Mutations at the interface of an antibody Fv and a Corynebacterium DUF2780 protein

The target is a DUF2780 domain-containing protein from Corynebacterium: MENILLGSQRPAVVSALTNVAHSVIESTGGITGMALKGGLKTATAVRDDIVPHAIDTLLPDLAAALEPYWNTYSAGGFAGSFGAYLAENSSSVTADLAAIADGYVEGHDIGALKKLYTSARNKGLEVLGKHLGELGDTLEKFA

The starting antibody Fv has these heavy and light variable domains: VH: EVKLEESGGGLVQPGGSMKLSCAASGFTFSDYIMDWVRQSPEKGLEWVAEIGAEILKYAIHYAESVKGRFTVSRDDSKSSVYLQMNSLRAEDTGIYYCSGNLGLYWGQGTLVTVSA VL: QVVLTQSPGIMSASPGEKVTITCSASSSVIIFYWFQQKPGTSPKLWIYSADILQSGVPARFRGSGSGTSYSLTISRMEAEDAATYYCQQMDATTTTFGGGTKLEIK

Modelled complex:
């Protein structure tokens, strides 16, 4: 999986994941949805391509973190879908993805955006955990 | 339900000291930035201090008007944030609010009066 | 340090009137919020990210602006909208508030 996501299809993968991120944020209601939309709007004002840029920047770490899950899913005969497999392991997958995002924020100077990240982190991870099915199914289309 | 409750306010003479407390419940306290904000009729709302979440390494920032006199701290095991105020001045008089998660949560405030 | 200047300091409006409150910044800001406060109560986050209404805020409210110029508009004033409104900005290390606009009902 890692070689495919970081190879010639990388631009298409970034585009597909960008569409997933926007769709998830738009479909999330209530106070959580408003907080995520506000954070995204503020980040986009700093950099208008912030979502695809962040996805592309983090894609190597994302691919590396998901590779063990892919290997187990594929060794098990592709039962169901990769998205369903990630959703069944949502606690550990979410923790692994959180570590990637935390590491980026800790290792880079993103100015005031670090406050928005801190505010949105837990609710963002909760939303991510609920949409691991879409994430995994989207990535499987490239495999 | 998120709740923030300030305590420790009262009357103090200029040059004196006072410690405010804010007890929090209803959220994972260590995950969020906490702020102290004060209010007076003359200045309205005035930010005083900020203490970061665990992921921010609990970074601390102060308004210039209080640097060197005020100390913010937190105790995540007690879900509490504190403001130690020293060398108090008349202009420090006001209602002191505990605020969390970038102003999403507010306590009811505690009144501090600095008067001779 | 970013200075936020609100205008007007005080205003009155009759029911049904359009109200506009402005906030200008001494330099471009990134995180910009509006708070509503009624006498005897704590401030409430009202509008965040310049134009996104907090849950429970009536649709007659609108936030707008970017960079150094921001506004809060009430399309039709209602008695319950009488309050003091504060703008706020945050950067990586500091937070500042505007001086407030007291909005009264005629």
């Amino acid at each position: 999986m890692e070689n495919i996501l970081l190879g010639s299809q990388r631009p298409a993968v970034v585009s597909a994941l960008t569409n997933v991120a926007h769709s998830v944020i738009e479909s999330t209601g209530g106070i959580t949805g408003m907080a995520l939309k506000g954070g995204l709007k503020t980040a986009t004002a700093v950099r208008d391509d912030i979502v695809p840029h962040a996805i592309d920047t983090l894609l190597p770490d994302l691919a590396a973190a998901l590779e063990p899950y892919w290997n187990t899913y594929s060794a098990g005969g592709f039962a169901g879908s990769f998205g369903a497999y990630l959703a069944e392991n949502s606690s550990s997958v979410t923790a692994d993805l959180a570590a990637i995002a935390d590491g980026y924020v800790e290792g880079h100077d993103i100015g005031a955006l670090k406050k928005l990240y801190t505010s949105a982190r837990n609710k963002g991870l909760e939303v991510l955990g609920k949409h691991l099915g879409e994430l995994g199914d989207t990535l499987e289309k490239f495999a | 339900e998120v709740k923030l409750e300030e305590s420790g306010g009262g009357l103090v003479q200029p040059g004196g000291s006072m410690k405010l407390s804010c007890a929090a419940s209803g959220f994972t306290f260590s995950d969020y930035i906490m702020d102290w904000v004060r209010q007076s009729p003359e200045k309205g709302l005035e930010w005083v201090a900020e203490i970061g979440a665990e992921i921010l390494k609990y970074a601390i920032h102060y308004a210039e008007s209080v640097k060197g006199r005020f100390t913010v701290s937190r105790d995540d095991s007690k879900s509490s944030v504190y403001l130690q105020m020293n060398s108090l001045r008349a202009e420090d008089t006001g209602i002191y609010y505990c605020s969390g998660n970038l102003g999403l949560y507010w306590g009811q405030g505690t009144l501090v009066t600095v008067s001779a | 340090q970013v200075v936020l200047t609100q205008s007007p300091g005080i205003m009155s409006a009759s029911p049904g009137e359009k109200v506009t409150i402005t906030c200008s910044a001494s330099s471009s800001v990134i995180i910009f919020y509006w708070f509503q406060q009624k006498p005897g109560t704590s401030p409430k986050l009202w509008i965040y990210s310049a134009d996104i209404l907090q849950s429970g805020v009536p649709a007659r409210f609108r936030g707008s602006g970017s960079g150094t110029s921001y506004s809060l508009t009430i399309s039709r004033m209602e008695a319950e909208d009488a309050a003091t409104y504060y703008c706020q900005q945050m950067d990586a290390t500091t937070t500042t508030f505007g001086g407030g606009t007291k909005l009264e009902i005629k």

The site is mostly helical. The heavy chain gathers around the target's Lys114 to Asn122 stretch, while the light chain covers target residues from Met34 to Val46 and reaches across to Gly111, Ala112, Lys115 and Leu116. Antibody residues are marked heavy or light, and numbering runs sequentially along each chain. All structures and binding outcomes here are computer predictions, not measurements. Each variant is built from, and compared with, the best design so far, called the working design.

The first variant combines light D51W and L53W. Light Asp51 forms a salt bridge with target Lys41, and light Leu53 grazes target Met34. The variant is predicted to bind more weakly and is set aside. Light Trp51 lies against target Leu116, light Trp53 meets target Ala35, Ala120 and Lys123, and light Ser49 loses its hold on target Gly38 and Thr42. The large rings probably push this loop out of place.

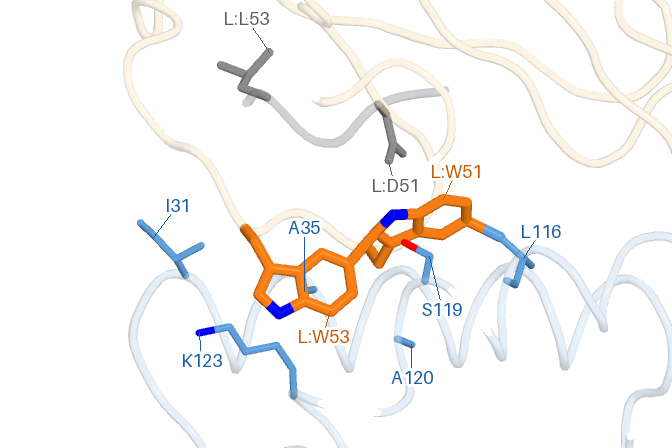
Light D51W and L53W near target Ala35, Leu116, Ala120 and Lys123, with the old binder overlaid on the new pose, old side chains gray, new ones orange and target residues blue. The close-ups each come from a single predicted structure, whose polar contacts are dashed; the text follows the consensus of the predictions, so the two can differ.

Heavy A53P and I55L change an alanine that brushes target Thr118 and an isoleucine resting on target Asp102 and Tyr117. The pair is predicted to stabilize the complex and enters the working design. Heavy Leu55 keeps those neighbors and adds target Glu106, while heavy Pro53 still only brushes Thr118. Heavy Tyr32 takes over from heavy Ile33 against that threonine. Leucine's shape may fit better, or proline may stiffen the loop, but their effects cannot be separated.

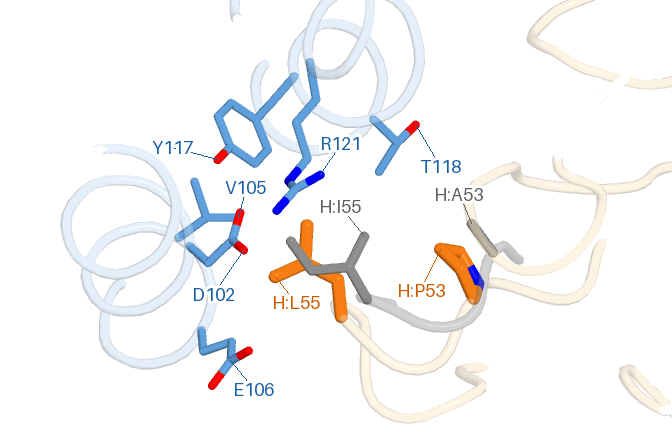
Heavy A53P and I55L with target Asp102, Glu106, Tyr117 and Thr118.

Heavy Y32K comes with light I31F. The tyrosine lies against target Thr118 and Ser119 and hydrogen bonds to Asn122, while the isoleucine contacts target Ala112 and Leu116. This variant scores far below the working design and is dropped. It cannot be placed reliably on the target, so its contacts are unknown. A lysine may be unwelcome beside this basic helix, or phenylalanine may crowd the nonpolar patch.

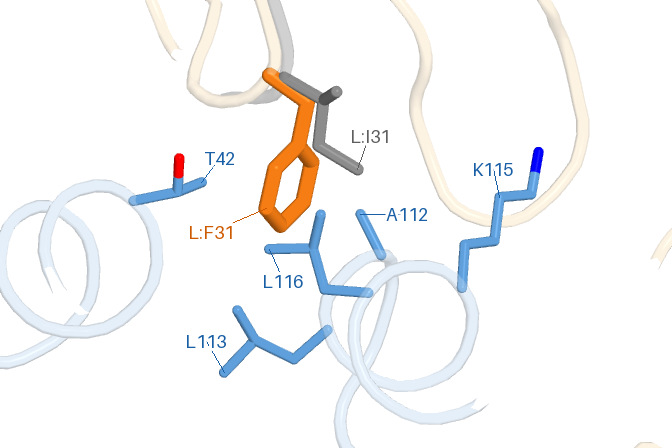
Light I31F, overlaid on the earlier pose, near target Ala112 and Leu116.

Light I30L and T95V alter an isoleucine touching target Val46 and a threonine at the fringe of target Lys115. Predicted binding is essentially unchanged, and neither is kept. Light Leu30 spans target Thr42 and Val46, light Val95 stays peripheral, and light Ser49 gains a backbone hydrogen bond with target Lys41. Either aliphatic side chain seems adequate at light position 30.

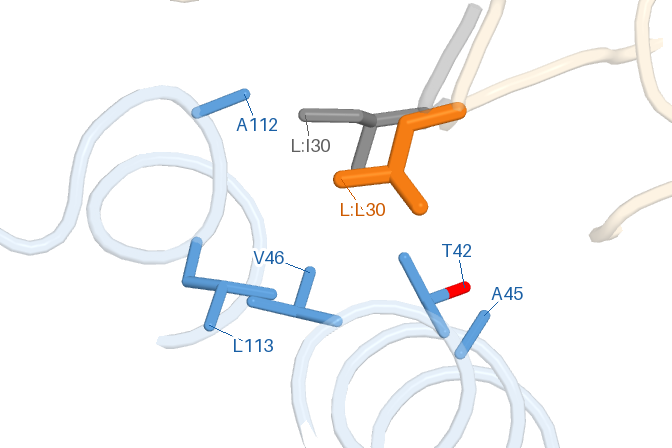
Light I30L beside target Thr42, Ala45 and Val46.

In light Y48K with D51E, the outgoing framework tyrosine rests on target Ala35 and hydrogen bonds to its backbone, and the aspartate pairs with target Lys41. The variant scores level with the working design, which stands. Light Glu51 preserves the salt bridge and adds packing, whereas light Lys48 merely skims target Ser119. The tyrosine's contacts may be dispensable, or the glutamate may offset their loss.

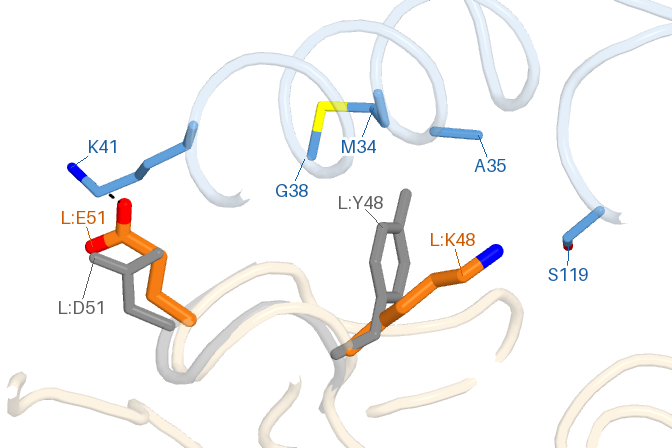
Light Y48K and D51E with target Ala35, Lys41 and Ser119.

Light I31R and D51R replace the isoleucine on target Ala112 and Leu116 and the aspartate paired with target Lys41. The result is expected to be a much weaker binder and is discarded. No dependable binding geometry emerges. Plausibly, one arginine brings charge onto a nonpolar surface and the other repels the lysine, though either could dominate.

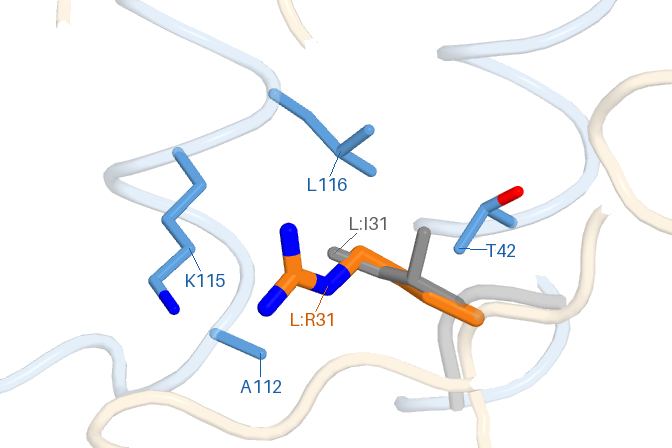
Light I31R, superimposed on the earlier pose, near target Ala112, Lys115 and Leu116.

Heavy Y32I and L102F exchange the tyrosine contacting target Thr118, Ser119 and Asn122 and the leucine nestled among target Lys115, Leu116 and Ser119. They are predicted to destabilize the complex greatly and are rejected. Heavy Ile32 makes no lasting contact, and heavy Phe102 keeps target Lys115 and Ser119 but misses Leu116. Target Thr118 gains heavy Ile33 and loses heavy Leu56. A poor fit of the flat ring in the leucine's place, removal of the tyrosine, or both could be responsible.

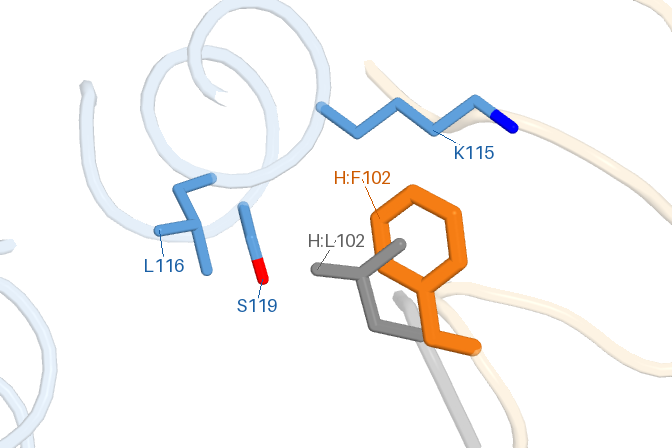
Heavy L102F among target Lys115, Leu116 and Ser119.

Heavy E50L and L102S act on the glutamate that forms a salt bridge with target Lys115 and on the leucine against target Lys115, Leu116 and Ser119. The variant is predicted to bind far more weakly and is not retained. Its position on the target is too uncertain to assign contacts. It probably deprives that lysine of a countercharge while leaving too little side chain to cover the adjacent nonpolar surface.

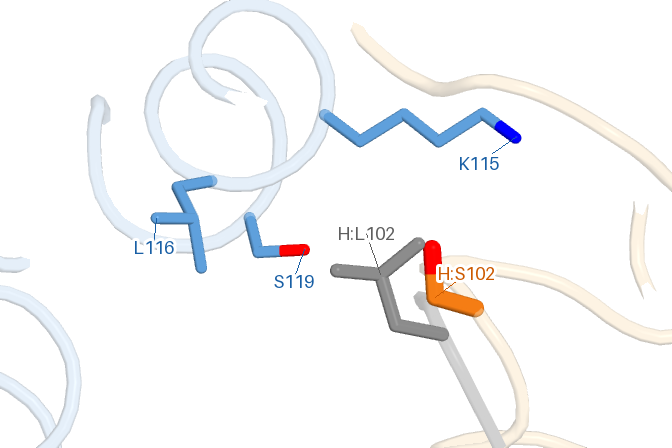
Heavy L102S with target Lys115, Leu116 and Ser119.

Heavy N101H is paired with light S55F. The asparagine touches and hydrogen bonds to target Ser119, and the serine sits against target Ile31. The variant scores below the working design and is set aside. Both new residues keep those partners, and heavy His101 adds a hydrogen bond to the backbone of target Ser119. However, heavy Tyr32 loses target Thr118 and Asn122, and heavy Leu56 also leaves Thr118. The added bulk may disturb neighboring packing, although no single lost contact is shown to be the cause.

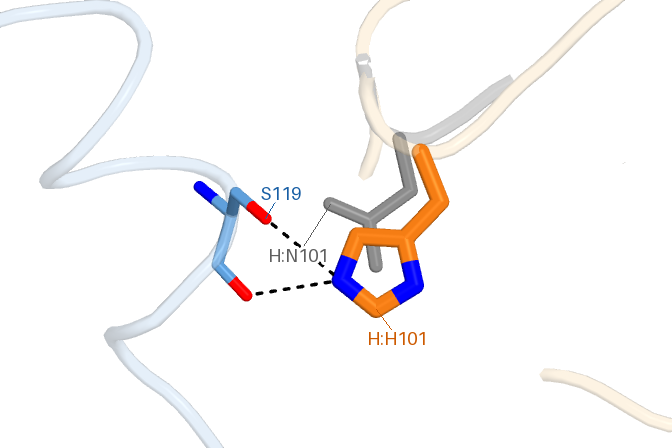
Heavy N101H beside target Ser119.

Heavy N101D and light D91T change the same asparagine on target Ser119 and an aspartate whose backbone hydrogen bonds to target Lys115. This variant is predicted to bind more tightly and becomes the working design. Heavy Asp101 keeps the hydrogen bond and gains a salt bridge to target Lys123, while light Thr91 retains the backbone bond. Heavy Ile33, Pro53 and Leu55 close around target Thr118, as heavy Tyr32 releases target Thr118 and Asn122 and heavy Leu55 leaves target Asp102. The new charge pair is a likely contributor, but the repacking and the light mutation may share the credit.

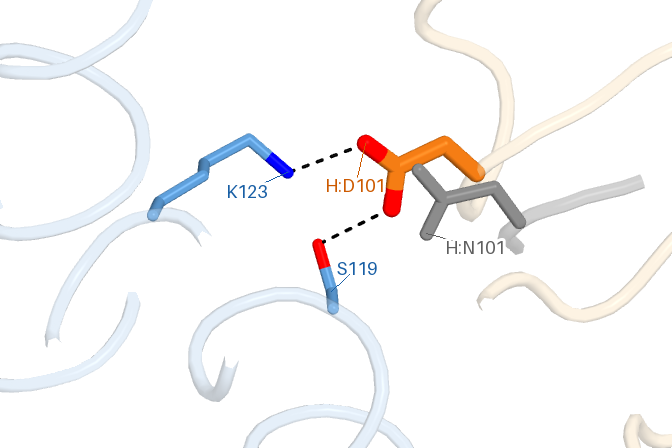
Heavy N101D with target Ser119 and Lys123.

Light Q54V and T94W alter a glutamine that skims target Ile31 and Met34 and a threonine that skims target Lys115. Predicted stability is about the same, so the working design stands. Both replacements remain marginal. Packing is lost between heavy Leu104 and target Ile31, light Ser49 and target Lys41, and light Ser55 and target Gly30, which suggests that these contacts contribute little.

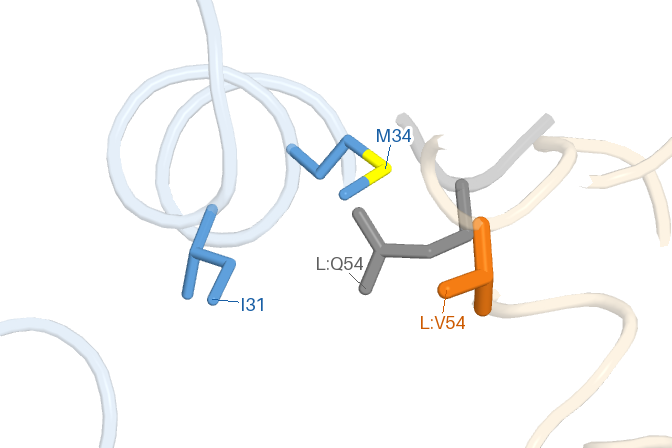
Light Q54V near target Ile31 and Met34.

Light D51S and Q54A remove the acid paired with target Lys41 and shorten the glutamine near target Ile31 and Met34. The variant is expected to be a comparable binder and is not adopted. Light Ser51 hydrogen bonds to the lysine, and light Ser49 trades packing for a backbone bond with it. Light Ala54 grazes target Met34, light Tyr48 leaves target Ala35, and heavy Leu104 leaves target Ile31. Neutral hydrogen bonding appears able to replace this salt bridge.

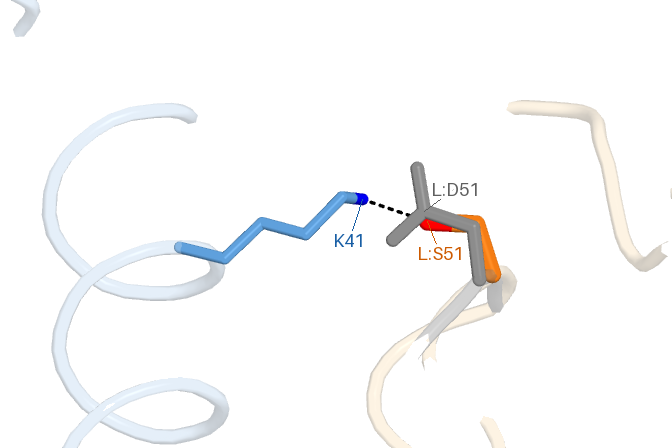
Light D51S beside target Lys41.

Light I30L and D51S are next combined, replacing the isoleucine on target Val46 and the aspartate on target Lys41. The variant scores on a par with the working design, which is retained. Light Leu30 again reaches target Thr42 as well as Val46, light Ser51 again hydrogen bonds to the lysine, and light Tyr48 loses target Gly38. The repeat supports the inference that light position 51 needs no negative charge.

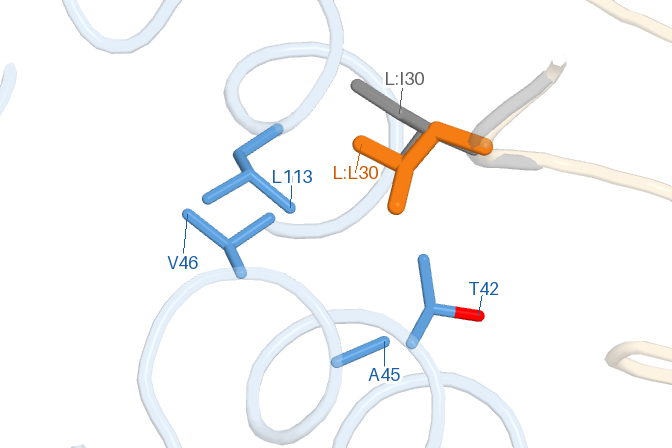
Light I30L with target Thr42, Ala45, Val46 and Leu113.

Light L53S and A92G trim a leucine grazing target Met34 and an alanine resting on target Gly111. Predicted binding hardly moves, and neither is carried forward. Light Ser53 stays marginal, light Gly92 only brushes target Gly111, Ala112 and Lys115, and light Gln54 settles against target Ile31. Neither trimmed side chain seems to bear much of the interface.

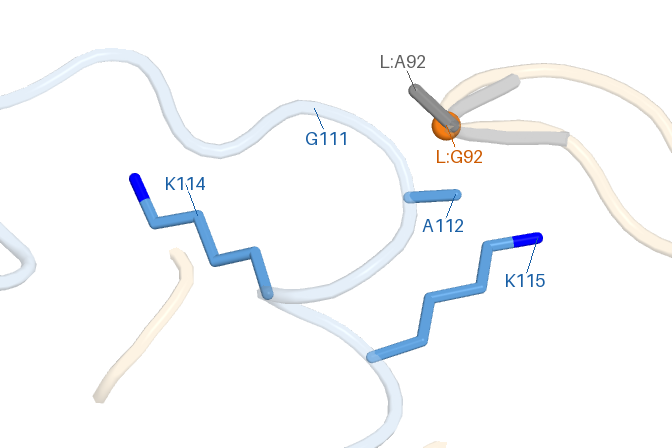
Light A92G near target Gly111, Ala112 and Lys115.

Light Q54A and T91S shorten the glutamine bordering target Ile31 and Met34 and the threonine whose backbone bonds to target Lys115. The complex is predicted to be about as stable, leaving the working design in place. Light Ala54 has no persistent contact, and light Ser91 keeps the bond, presumably because it needs no particular side chain. Light Tyr48 loses target Ala35 and Gly38, and light Asp51 replaces light Ser49 in packing against target Lys41.

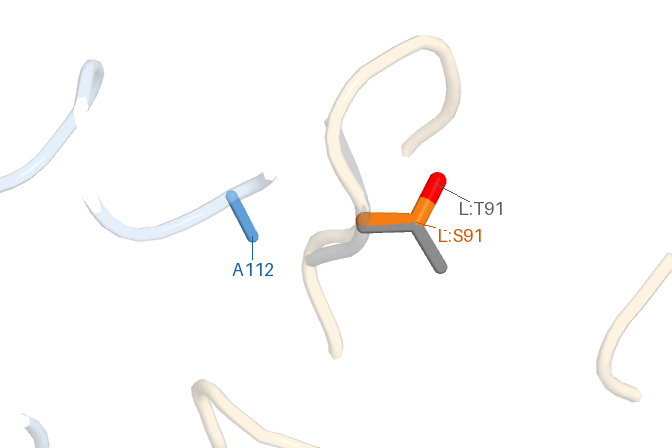
Light T91S beside target Ala112.

Heavy I33L and light D51E change the isoleucine on target Lys115 and Thr118 and the aspartate paired with target Lys41. The variant is expected to bind similarly and is not kept. Light Glu51 maintains the salt bridge, and heavy Leu33 touches only target Lys115. Heavy Leu55 shifts from target Thr118 to Asp102 and Glu106, while heavy Asp101 adds packing against target Ser119. These gains and losses may cancel.

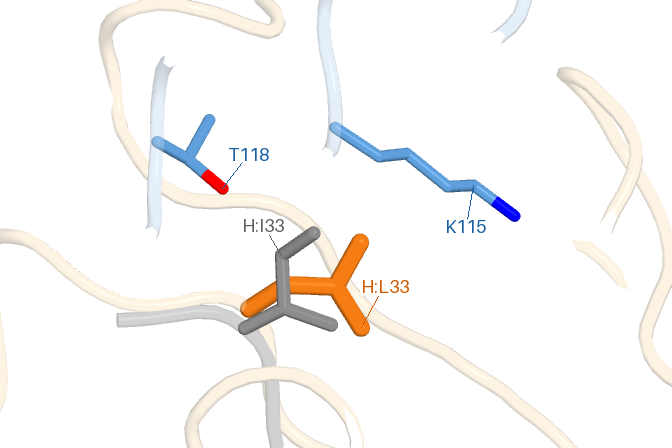
Heavy I33L with target Lys115 and Thr118.

The best design overall carries heavy A53P, I55L and N101D with light D91T. Its interface is modelled with confidence, and it is predicted to bind more tightly than the starting Fv: VH: EVKLEESGGGLVQPGGSMKLSCAASGFTFSDYIMDWVRQSPEKGLEWVAEIGPELLKYAIHYAESVKGRFTVSRDDSKSSVYLQMNSLRAEDTGIYYCSGDLGLYWGQGTLVTVSA VL: QVVLTQSPGIMSASPGEKVTITCSASSSVIIFYWFQQKPGTSPKLWIYSADILQSGVPARFRGSGSGTSYSLTISRMEAEDAATYYCQQMTATTTTFGGGTKLEIK

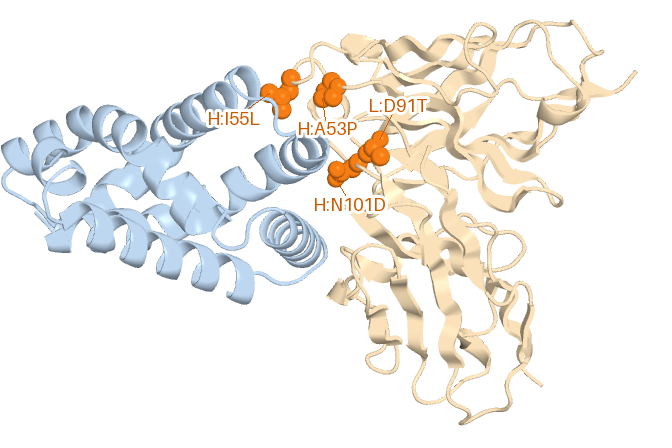
The whole final complex, with the target pale blue, the binder pale orange and side chains that differ from the start as orange spheres.

The predictions favor a binder centered on the target helix from Lys114 to Lys123, with acids at heavy 50 and 101 facing target Lys115 and Lys123. Between them, they favor medium aliphatic side chains, with heavy Leu102 and light Ile31 against target Leu116, and heavy Ile33, Pro53, Leu55 and Leu56 around target Thr118. Heavy Tyr32, beside target Ser119, also appears worth keeping. Because mutations always come in pairs, these individual assignments remain inferences.

At light 51, aspartate, glutamate and serine all appear to suit target Lys41. The tested changes at light 30, 48, 54, 92, 94 and 95 leave predicted binding much the same. The predictions disfavor variants that put arginine or large aromatic rings at light 31 or 51, replace heavy Tyr32, Glu50 or Leu102, or combine histidine at heavy 101 with phenylalanine at light 55.